# Designing a minibinder for a Microbispora anti-sigma factor antagonist

The target is an anti-sigma factor antagonist from Microbispora, possibly a single domain of it.

Target sequence: MVALMKDLRVTTNLHPPFTIITVTGELDAASQHLVREAAETPLTRPDVRLLFDLTHLDFIDSSGMDVILDCYSRLDQAGRVAVCGLSAHQQRLFDLMGITGRIPTYPTLQDALTYGAEP

Starting minibinder: DEEEEEEIEEFEEELEEFFEESVELTVSDQAKFLRKLHEVAKKSTNIDKAKKLAKKFIKKGKEKSKDNEDAQELLSFHENNFGRLFKYKKKKQ

This is the structural model for those sequences.
């Protein structure tokens, strides 16, 4: 029996108006640099809109949430960063960290693409 | 090595100073210090010291946030998940 190892995987896809950063696995201080690295190129574009798809995220801590906040700060405009796919527990953590007051969250990727795409 | 040891000692001193001076541990302060603790623990070859620092932070943090239920809930979450810092580390002893 091969033990299942949960590594972080980050993919980036252009789905206008969003650049979607999809994160799978465990997002913590040991892995958060992979998300920062994936965001570097999109963040060079002044009109970028980032959508973090966390549907398949197994774990996130304050270090992981800090990455999303850093992207928000670097874009300096409301509506340029959104998140989708959080579990109920993860949504509670985002609320506690004060993230939801600054960064919109959507239950699913489809909801984000439908309701988050407005200018 | 010597650089790793200095970073651990500097963080420990910063943490002690914060708890002596602060009136309350806010959720924002908590997030900042938890990230630093995670980075220090990741680099440390002294797992026992890293665990003691984490336990000290949680204990003092709960004391400094007794009237802040949100901060208490977040600290409890991190207390339950600190084991992830050591999940893939090889034991040195």
């Amino acid at each position: 029996m091969v033990a299942l190892m949960k590594d972080l995987r980050v993919t980036t896809n252009l789905h206008p108006p969003f650049t979607i950063i999809t994160v799978t696995g465990e997002l913590d201080a040991a892995s958060q640099h992979l998300v920062r690295e994936a965001a570097e190129t999109p963040l060079t574009r002044p009109d970028v809109r980032l959508l973090f798809d966390l549907t398949h995220l197994d774990f996130i801590d304050s270090s992981g949430m800090d990455v999303i906040l850093d992207c928000y700060s670097r874009l300096d405009q409301a509506g340029r960063v959104a998140v989708c796919g959080l579990s109920a527990h993860q949504q509670r953590l985002f609320d506690l960290m004060g993230i939801t007051g600054r960064i919109p969250t959507y239950p699913t990727l489809q909801d984000a693409l439908t309701y988050g795409a407005e200018p | 090595d010597e650089e790793e040891e200095e970073e651990i000692e500097e963080f420990e001193e910063e943490l002690e100073e914060f708890f002596e001076e602060s009136v309350e541990l806010t959720v924002s302060d908590q997030a900042k210090f938890l990230r630093k603790l995670h980075e220090v623990a990741k680099k440390s070859t002294n797992i026992d010291k890293a665990k003691k620092l984490a336990k000290k932070f949680i204990k003092k943090g709960k004391e400094k946030s007794k009237d802040n239920e949100d901060a208490q809930e977040l600290l409890s979450f991190h207390e339950n998940n600190f084991g992830r810092l050591f999940k893939y580390k090889k034991k040195k002893q």

All structures and outcomes here are computed predictions, and none has been checked by experiment.

## Helices 2 and 4 of the binder

Trial 1 pairs E39R in helix 2 with R84K in helix 4. The binder's Glu39 has no lasting contact, while its Arg84 rests on the target's Phe59 and forms a salt bridge with Glu26. Predicted affinity rises sharply, and this design becomes the current lead. The binder shifts, with Arg39 bridging to the target's Asp66 and Asp70, and Lys84 keeping Phe59 but not Glu26. Replacing a negative charge with a positive one beside two aspartates plausibly helps, though neither mutation is tested alone.

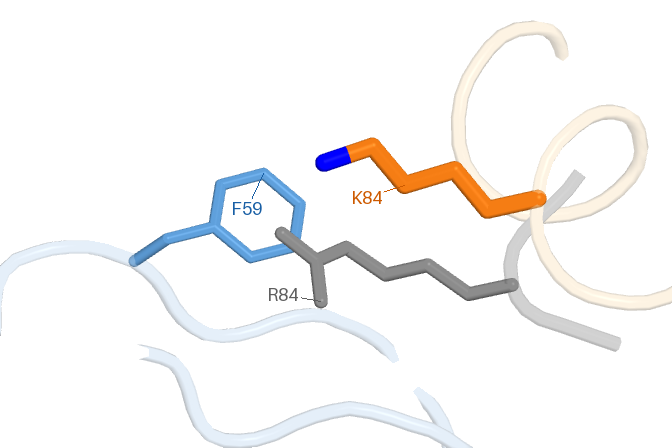
R84K beside the target's Phe59, with the old binder laid onto the new pose; close-ups show old side chains in gray, new ones in orange and target residues in blue. Only one of the repeated predictions is pictured each time, with dashes for its possible hydrogen bonds; the description keeps to bonds found in a majority of the models.

Trial 2 combines A31L and K42D. The binder's Ala31 touches the target's Met97, and its Lys42 pairs with Asp66 while lying near the like charge of Arg36. The modelled interface deteriorates badly. Leu31 still meets Met97, but Asp42 finds no steady partner, and the binder's Arg39 loses its bridge to the target's Asp66. An acid near Asp66 may be unwelcome, or leucine may crowd a tight spot.

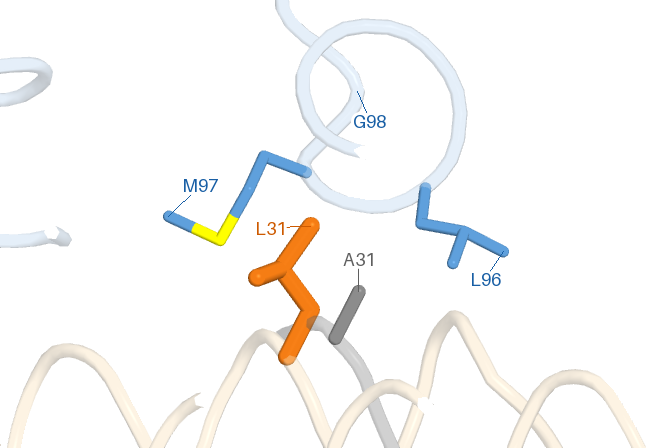
A31L with the target's Leu96, Met97 and Gly98.

Trial 3 makes E73D alone. The binder's Glu73 lies against the target's Arg92 and Leu96, forming a salt bridge with the arginine. The predicted effect is strongly negative, and the model cannot place the binder reliably. Since the charge is unchanged, glutamate's extra reach probably matters, as may its greater preference for helices.

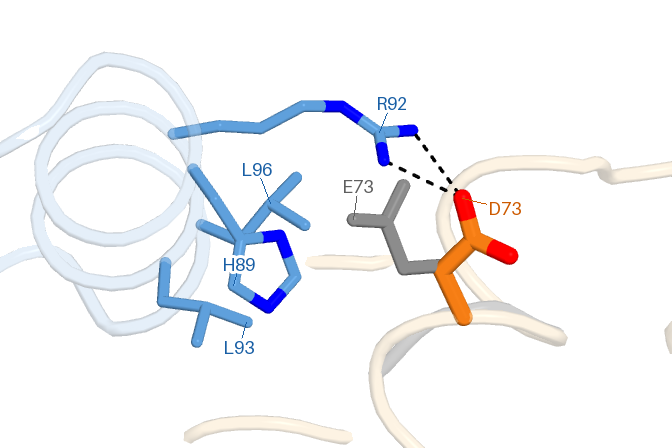
E73D with the target's His89, Arg92, Leu93 and Leu96.

Trial 4 introduces K42M and N81S. The binder's Lys42 still sits between the target's Asp66 and Arg36, while its Asn81 touches Asp61 and hydrogen-bonds to the backbone of Ser62. The pair is predicted to strengthen binding, and both mutations enter the current lead. Met42 rests on the target's Asp66 with no charge to repel Arg36. Ser81 keeps the backbone bond and adds one to the Ser62 side chain, which the binder's His38 now also bonds to. Either the relief of repulsion or the closer polar fit could be responsible.

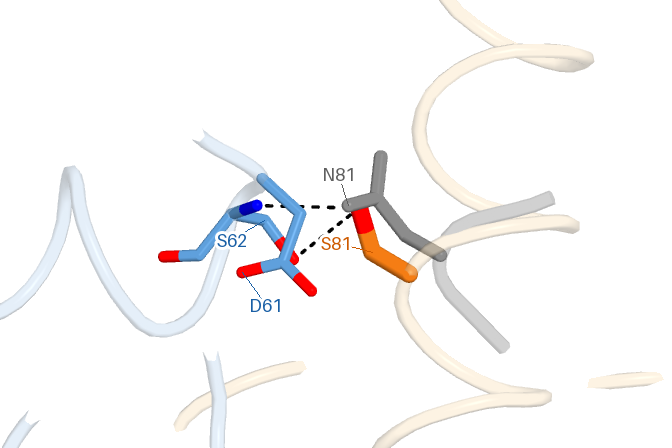
N81S with the target's Asp61 and Ser62.

## The helix 4 face over the target's Arg92 to Met97

Trial 5 tests L74K, where the binder's leucine covers the target's Leu96 and Met97. Predicted affinity falls steeply, and no dependable binding arrangement emerges. The likely cost is putting a charged group against a nonpolar patch that would shield it from water.

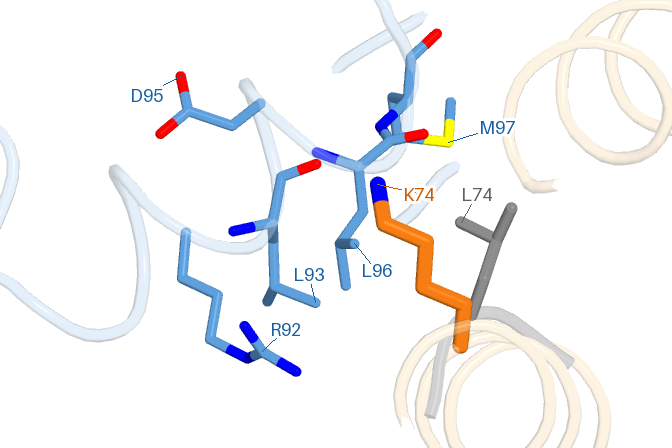
L74K, with the variant laid onto the earlier design's pose, beside the target's Arg92, Leu93, Asp95, Leu96 and Met97.

Trial 6 brings D70G together with F77I. The binder's Asp70 pairs with the target's Arg92 and touches Leu96, while its Phe77 nestles among Asp61, Ser62, Met65 and Leu93. The combination is predicted to be very harmful. The binder moves, Gly70 hardly reaches the target, and Ile77 meets only His89 and Leu93. A lost salt bridge, a helix loosened by glycine and a poorly filled pocket may all contribute.

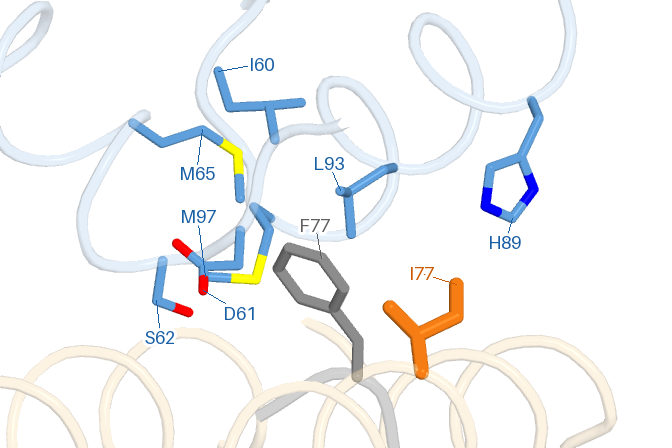
F77I with the target's Ile60, Asp61, Ser62, Met65, His89, Leu93 and Met97.

Trial 7 applies E73K and L85A. The binder's Glu73 is a partner of the target's Arg92, whereas its Leu85 only grazes Ala29 and Ser63. The modelled interface deteriorates. Ala85 is similarly peripheral, and Lys73 keeps the contact with the target's Leu96 but puts a positive charge beside Arg92. That repulsion is the likelier cause, although it is not isolated.

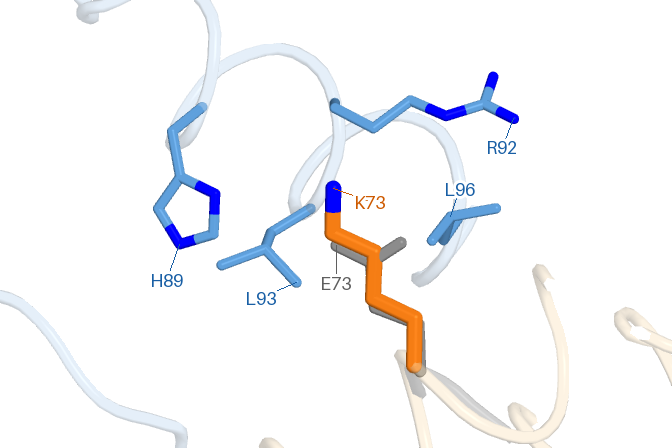
E73K with the target's His89, Arg92, Leu93 and Leu96.

## The flanks of the interface

Trial 8 joins R35K to K84M. The binder's Arg35 lies on the target's Met97 and hydrogen-bonds to its backbone, close to the positive Arg102. The binder's Lys84 touches the target's Phe59 and forms a salt bridge with Asp28. Predicted affinity holds about level, so the current lead stays. Lys35 loses Met97 but remains near Arg102, and Met84 touches Asp28 and Phe59 without a charge. Neither lost polar bond appears essential.

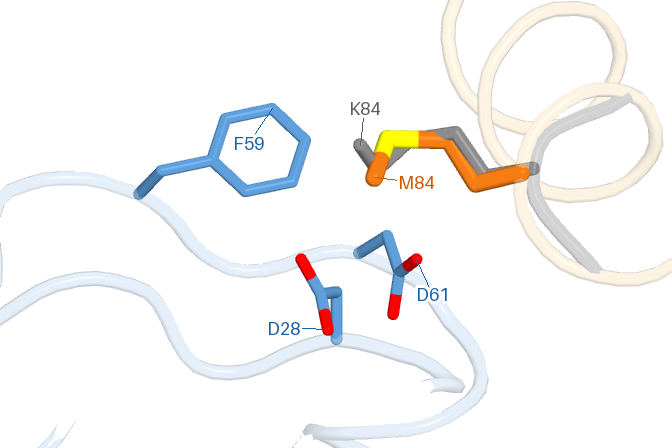
K84M with the target's Asp28, Phe59 and Asp61.

Trial 9 replaces that same lysine, with its Asp28 and Phe59 contacts, through K84F alone. The mutation is predicted to be harmless but brings no gain, and is not kept. Phe84 lies against the target's Phe59 and Asp61, suggesting that packing can stand in for the salt bridge.

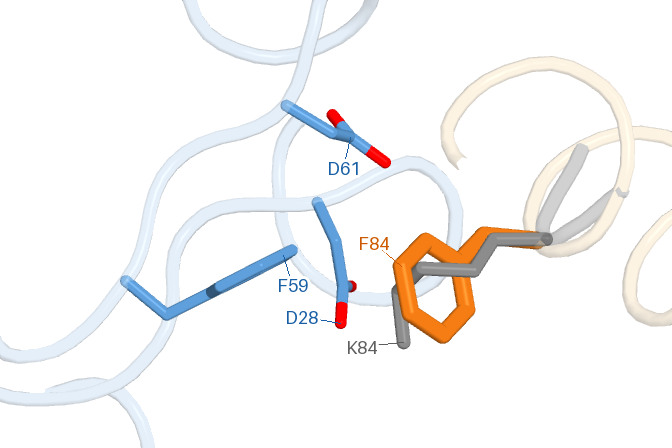
K84F with the target's Asp28, Phe59 and Asp61.

Trial 10 couples R39N with L85K. The binder's Arg39 bridges to the target's Asp66, and its Leu85 sits just at the edge of Ala29 and Ser63. These mutations are predicted to weaken binding greatly. Asn39 scarcely reaches Asp66 and Lys85 has no stable contact, while the binder's Arg35 trades its bond to the target's Met97 for a bridge to Asp66. The contacts do not reveal which mutation is responsible.

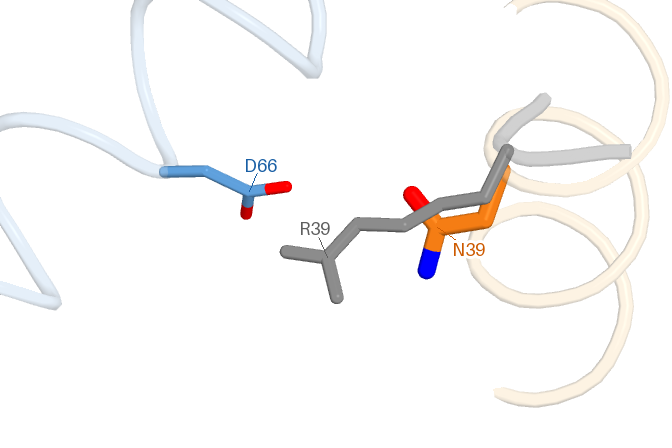
R39N beside the target's Asp66, with the old binder laid onto the new pose.

Trial 11 uses R35A and R39L, removing the binder arginines that engage the target's Met97 and Asp66, respectively. The predicted effect is neutral, and the current lead is unchanged. Neither new residue makes steady contact, though the binder's His38 now touches the target's Asp66. The Arg39 bridge therefore seems dispensable, at least when the charge near the target's Arg102 goes too. Its loss alone may not explain trial 10.

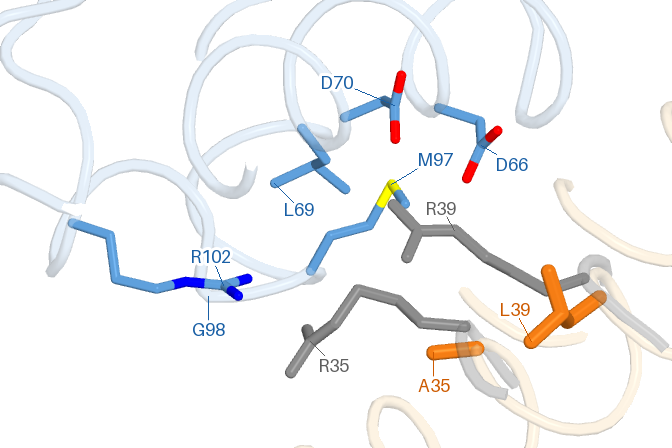
R35A and R39L with the target's Asp66, Leu69, Asp70, Met97, Gly98 and Arg102.

Trial 12 tries Y88F, where the binder's tyrosine lies over the target's Ala29 and Ala30. The modelled interface is essentially as good as before, and tyrosine is retained. Phe88 covers the same alanines, so the hydroxyl probably adds little.

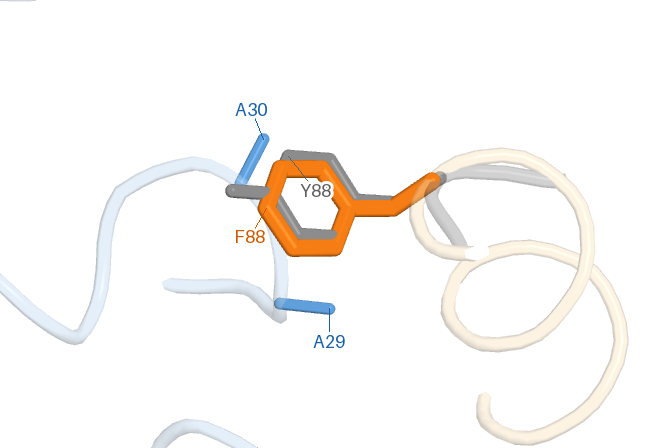
Y88F with the target's Ala29 and Ala30.

## The central pocket and its neighbours

Trial 13 combines M42N and F77L. The binder's Met42 rests on the target's Asp66, and its Phe77 occupies the pocket lined by Asp61, Ser62, Met65 and Leu93. Predicted affinity falls. Asn42 merely brushes the target's Gln32, while Leu77 gains Met97 but loses Ser62, with which the binder's His38 and Ser81 also lose contacts. Leucine may fill the pocket less well than a flat ring, though M42N could share the cost.

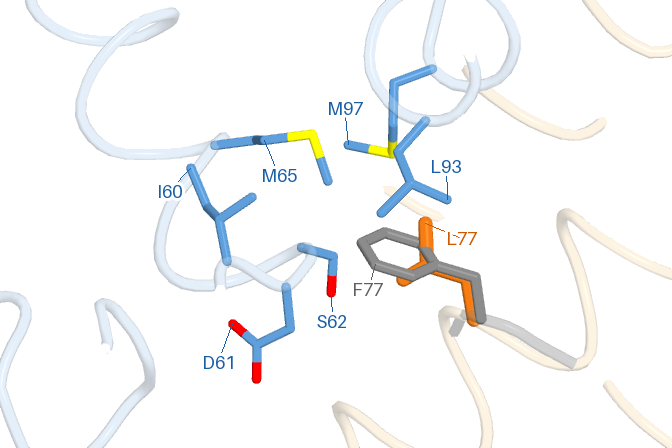
F77L with the target's Ile60, Asp61, Ser62, Met65, Leu93 and Met97.

Trial 14 pairs F77M with Y88F, changing the binder's pocket residue and the ring over the target's Ala29 and Ala30. The predicted effect is negative. Phe88 keeps its contacts, while Met77 touches the target's Met65, Leu93 and Met97 but not Asp61 or Ser62. Because Y88F was neutral alone, methionine is the probable cause, suggesting that the pocket needs shape as well as hydrophobicity.

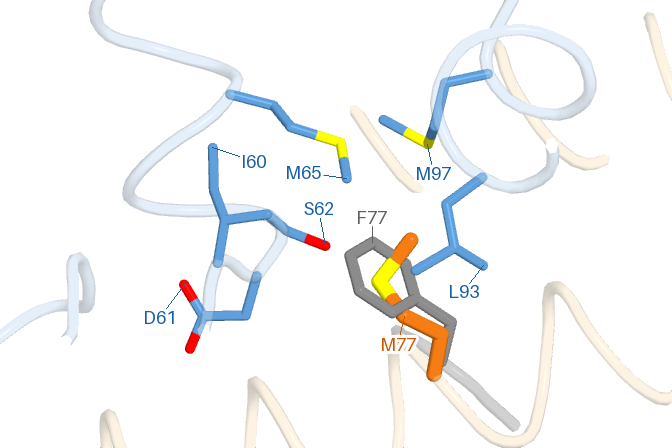
F77M with the target's Ile60, Asp61, Ser62, Met65, Leu93 and Met97.

Trial 15 makes L74R at the binder's contact with the target's Leu96 and Met97. It is predicted to be highly harmful. Arg74 still touches both and even hydrogen-bonds to the Leu96 backbone, but the binder's Ala31 and Arg35 lose Met97. As with lysine, a long charged side chain seems ill suited to this greasy surface.

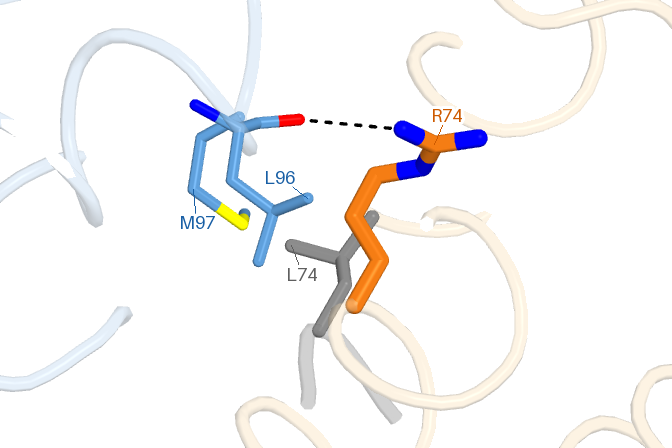
L74R with the target's Leu96 and Met97.

Trial 16 introduces F77Y and K84T, altering the ring in the pocket and the binder lysine on the target's Asp28 and Phe59. The modelled interface deteriorates severely. Tyr77 hydrogen-bonds to the target's Ile60 backbone, but the binder's His38 and Ser81 lose their bonds to the Ser62 side chain. Thr84 no longer reaches Phe59. The added hydroxyl may disturb the polar network, or threonine may be too short where methionine and phenylalanine sufficed.

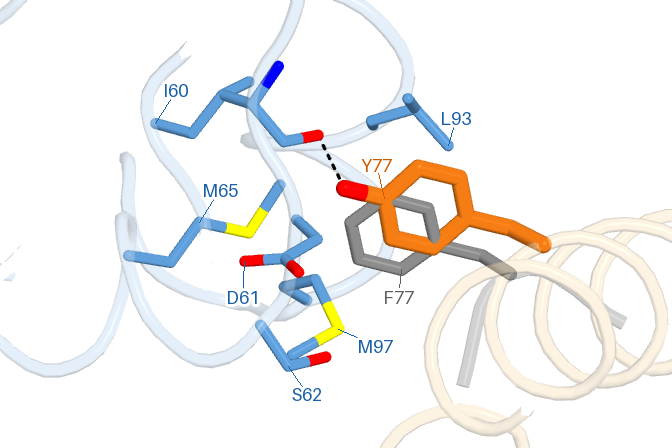
F77Y with the target's Ile60, Asp61, Ser62, Met65, Leu93 and Met97.

Trial 17 tests R39P and F77D, replacing the binder's bridge to the target's Asp66 and its pocket-filling ring. Predicted affinity drops a long way. Pro39 makes only glancing contact with Asp66, and Asp77 retains just Leu93. Proline probably strains helix 2, while aspartate brings a negative charge to a largely nonpolar pocket beside the target's Asp61.

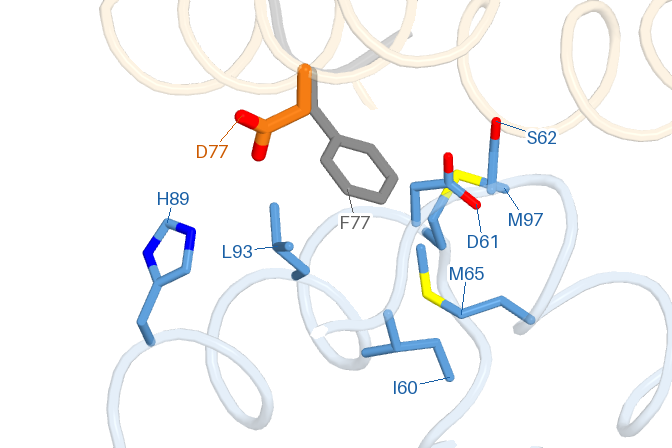
F77D with the target's Ile60, Asp61, Ser62, Met65, His89, Leu93 and Met97.

Trial 18 makes R35M alone, at the binder arginine that holds the target's Met97 and lies near Arg102. The mutation is predicted to be helpful and joins the current lead. Met35 settles against the target's Ser62, Asp66 and Leu69. The binder's Phe77 gains Met97, and its His78 replaces His38 in bonding to the target's Ser62. Alanine also removed the repulsion, with no net gain alongside R39L, so methionine's added packing likely matters.

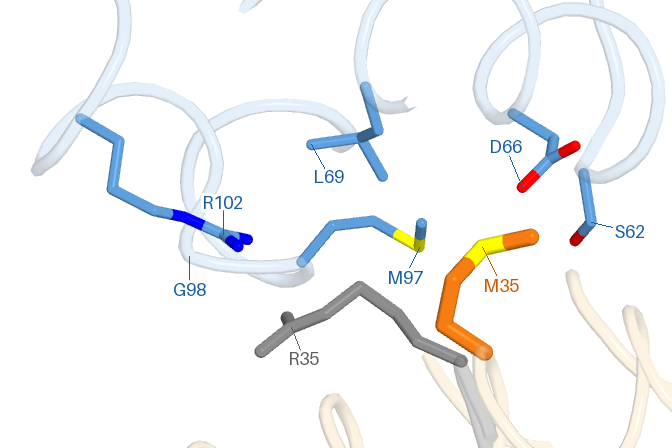
R35M with the target's Ser62, Asp66, Leu69, Met97, Gly98 and Arg102.

## The assembled interface

The best design carries R35M, E39R, K42M, N81S and R84K. Its interface is modelled with confidence, and its predicted affinity is far above that of the start.

Final sequence: DEEEEEEIEEFEEELEEFFEESVELTVSDQAKFLMKLHRVAMKSTNIDKAKKLAKKFIKKGKEKSKDNEDAQELLSFHENSFGKLFKYKKKKQ

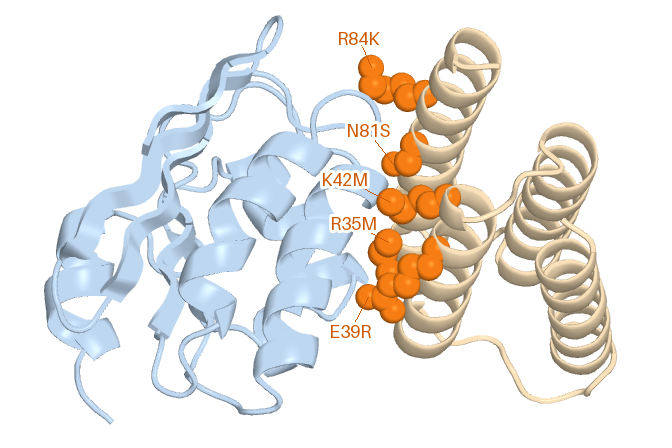
The whole final complex, with the target in pale blue, the binder in pale orange and side chains that differ from the start as orange spheres.

## What this target wants from a binder

The predictions favor a hydrophobic centre on the binder's helix 4, with Leu74 on the target's Leu96 and Met97, and Phe77 in the pocket by Met65 and Leu93. Avoid positive charge at 74. Every replacement at 77 fared worse, though each came with a second mutation. Beside this centre, the models prefer a full-length glutamate at binder position 73 for the target's Arg92, with Asp70 as a further partner.

Around the target's Ser62, Asp66 and Leu69, the predictions favor methionine at binder position 35 and, as a pair, Met42 and the small hydrogen-bonding Ser81. Arginine at 39 suits the acidic surface, although leucine is tolerated alongside Ala35. Acids at 39 or 42, and proline or glycine within the contact helices, appear only in poorer designs.

The rim looks more forgiving. Binder position 84 accepts lysine, methionine or phenylalanine against the target's Phe59, and position 88 takes tyrosine or phenylalanine over Ala29 and Ala30. Ala31 and Leu85 are safest left alone, since the combinations that changed them all lowered predicted affinity.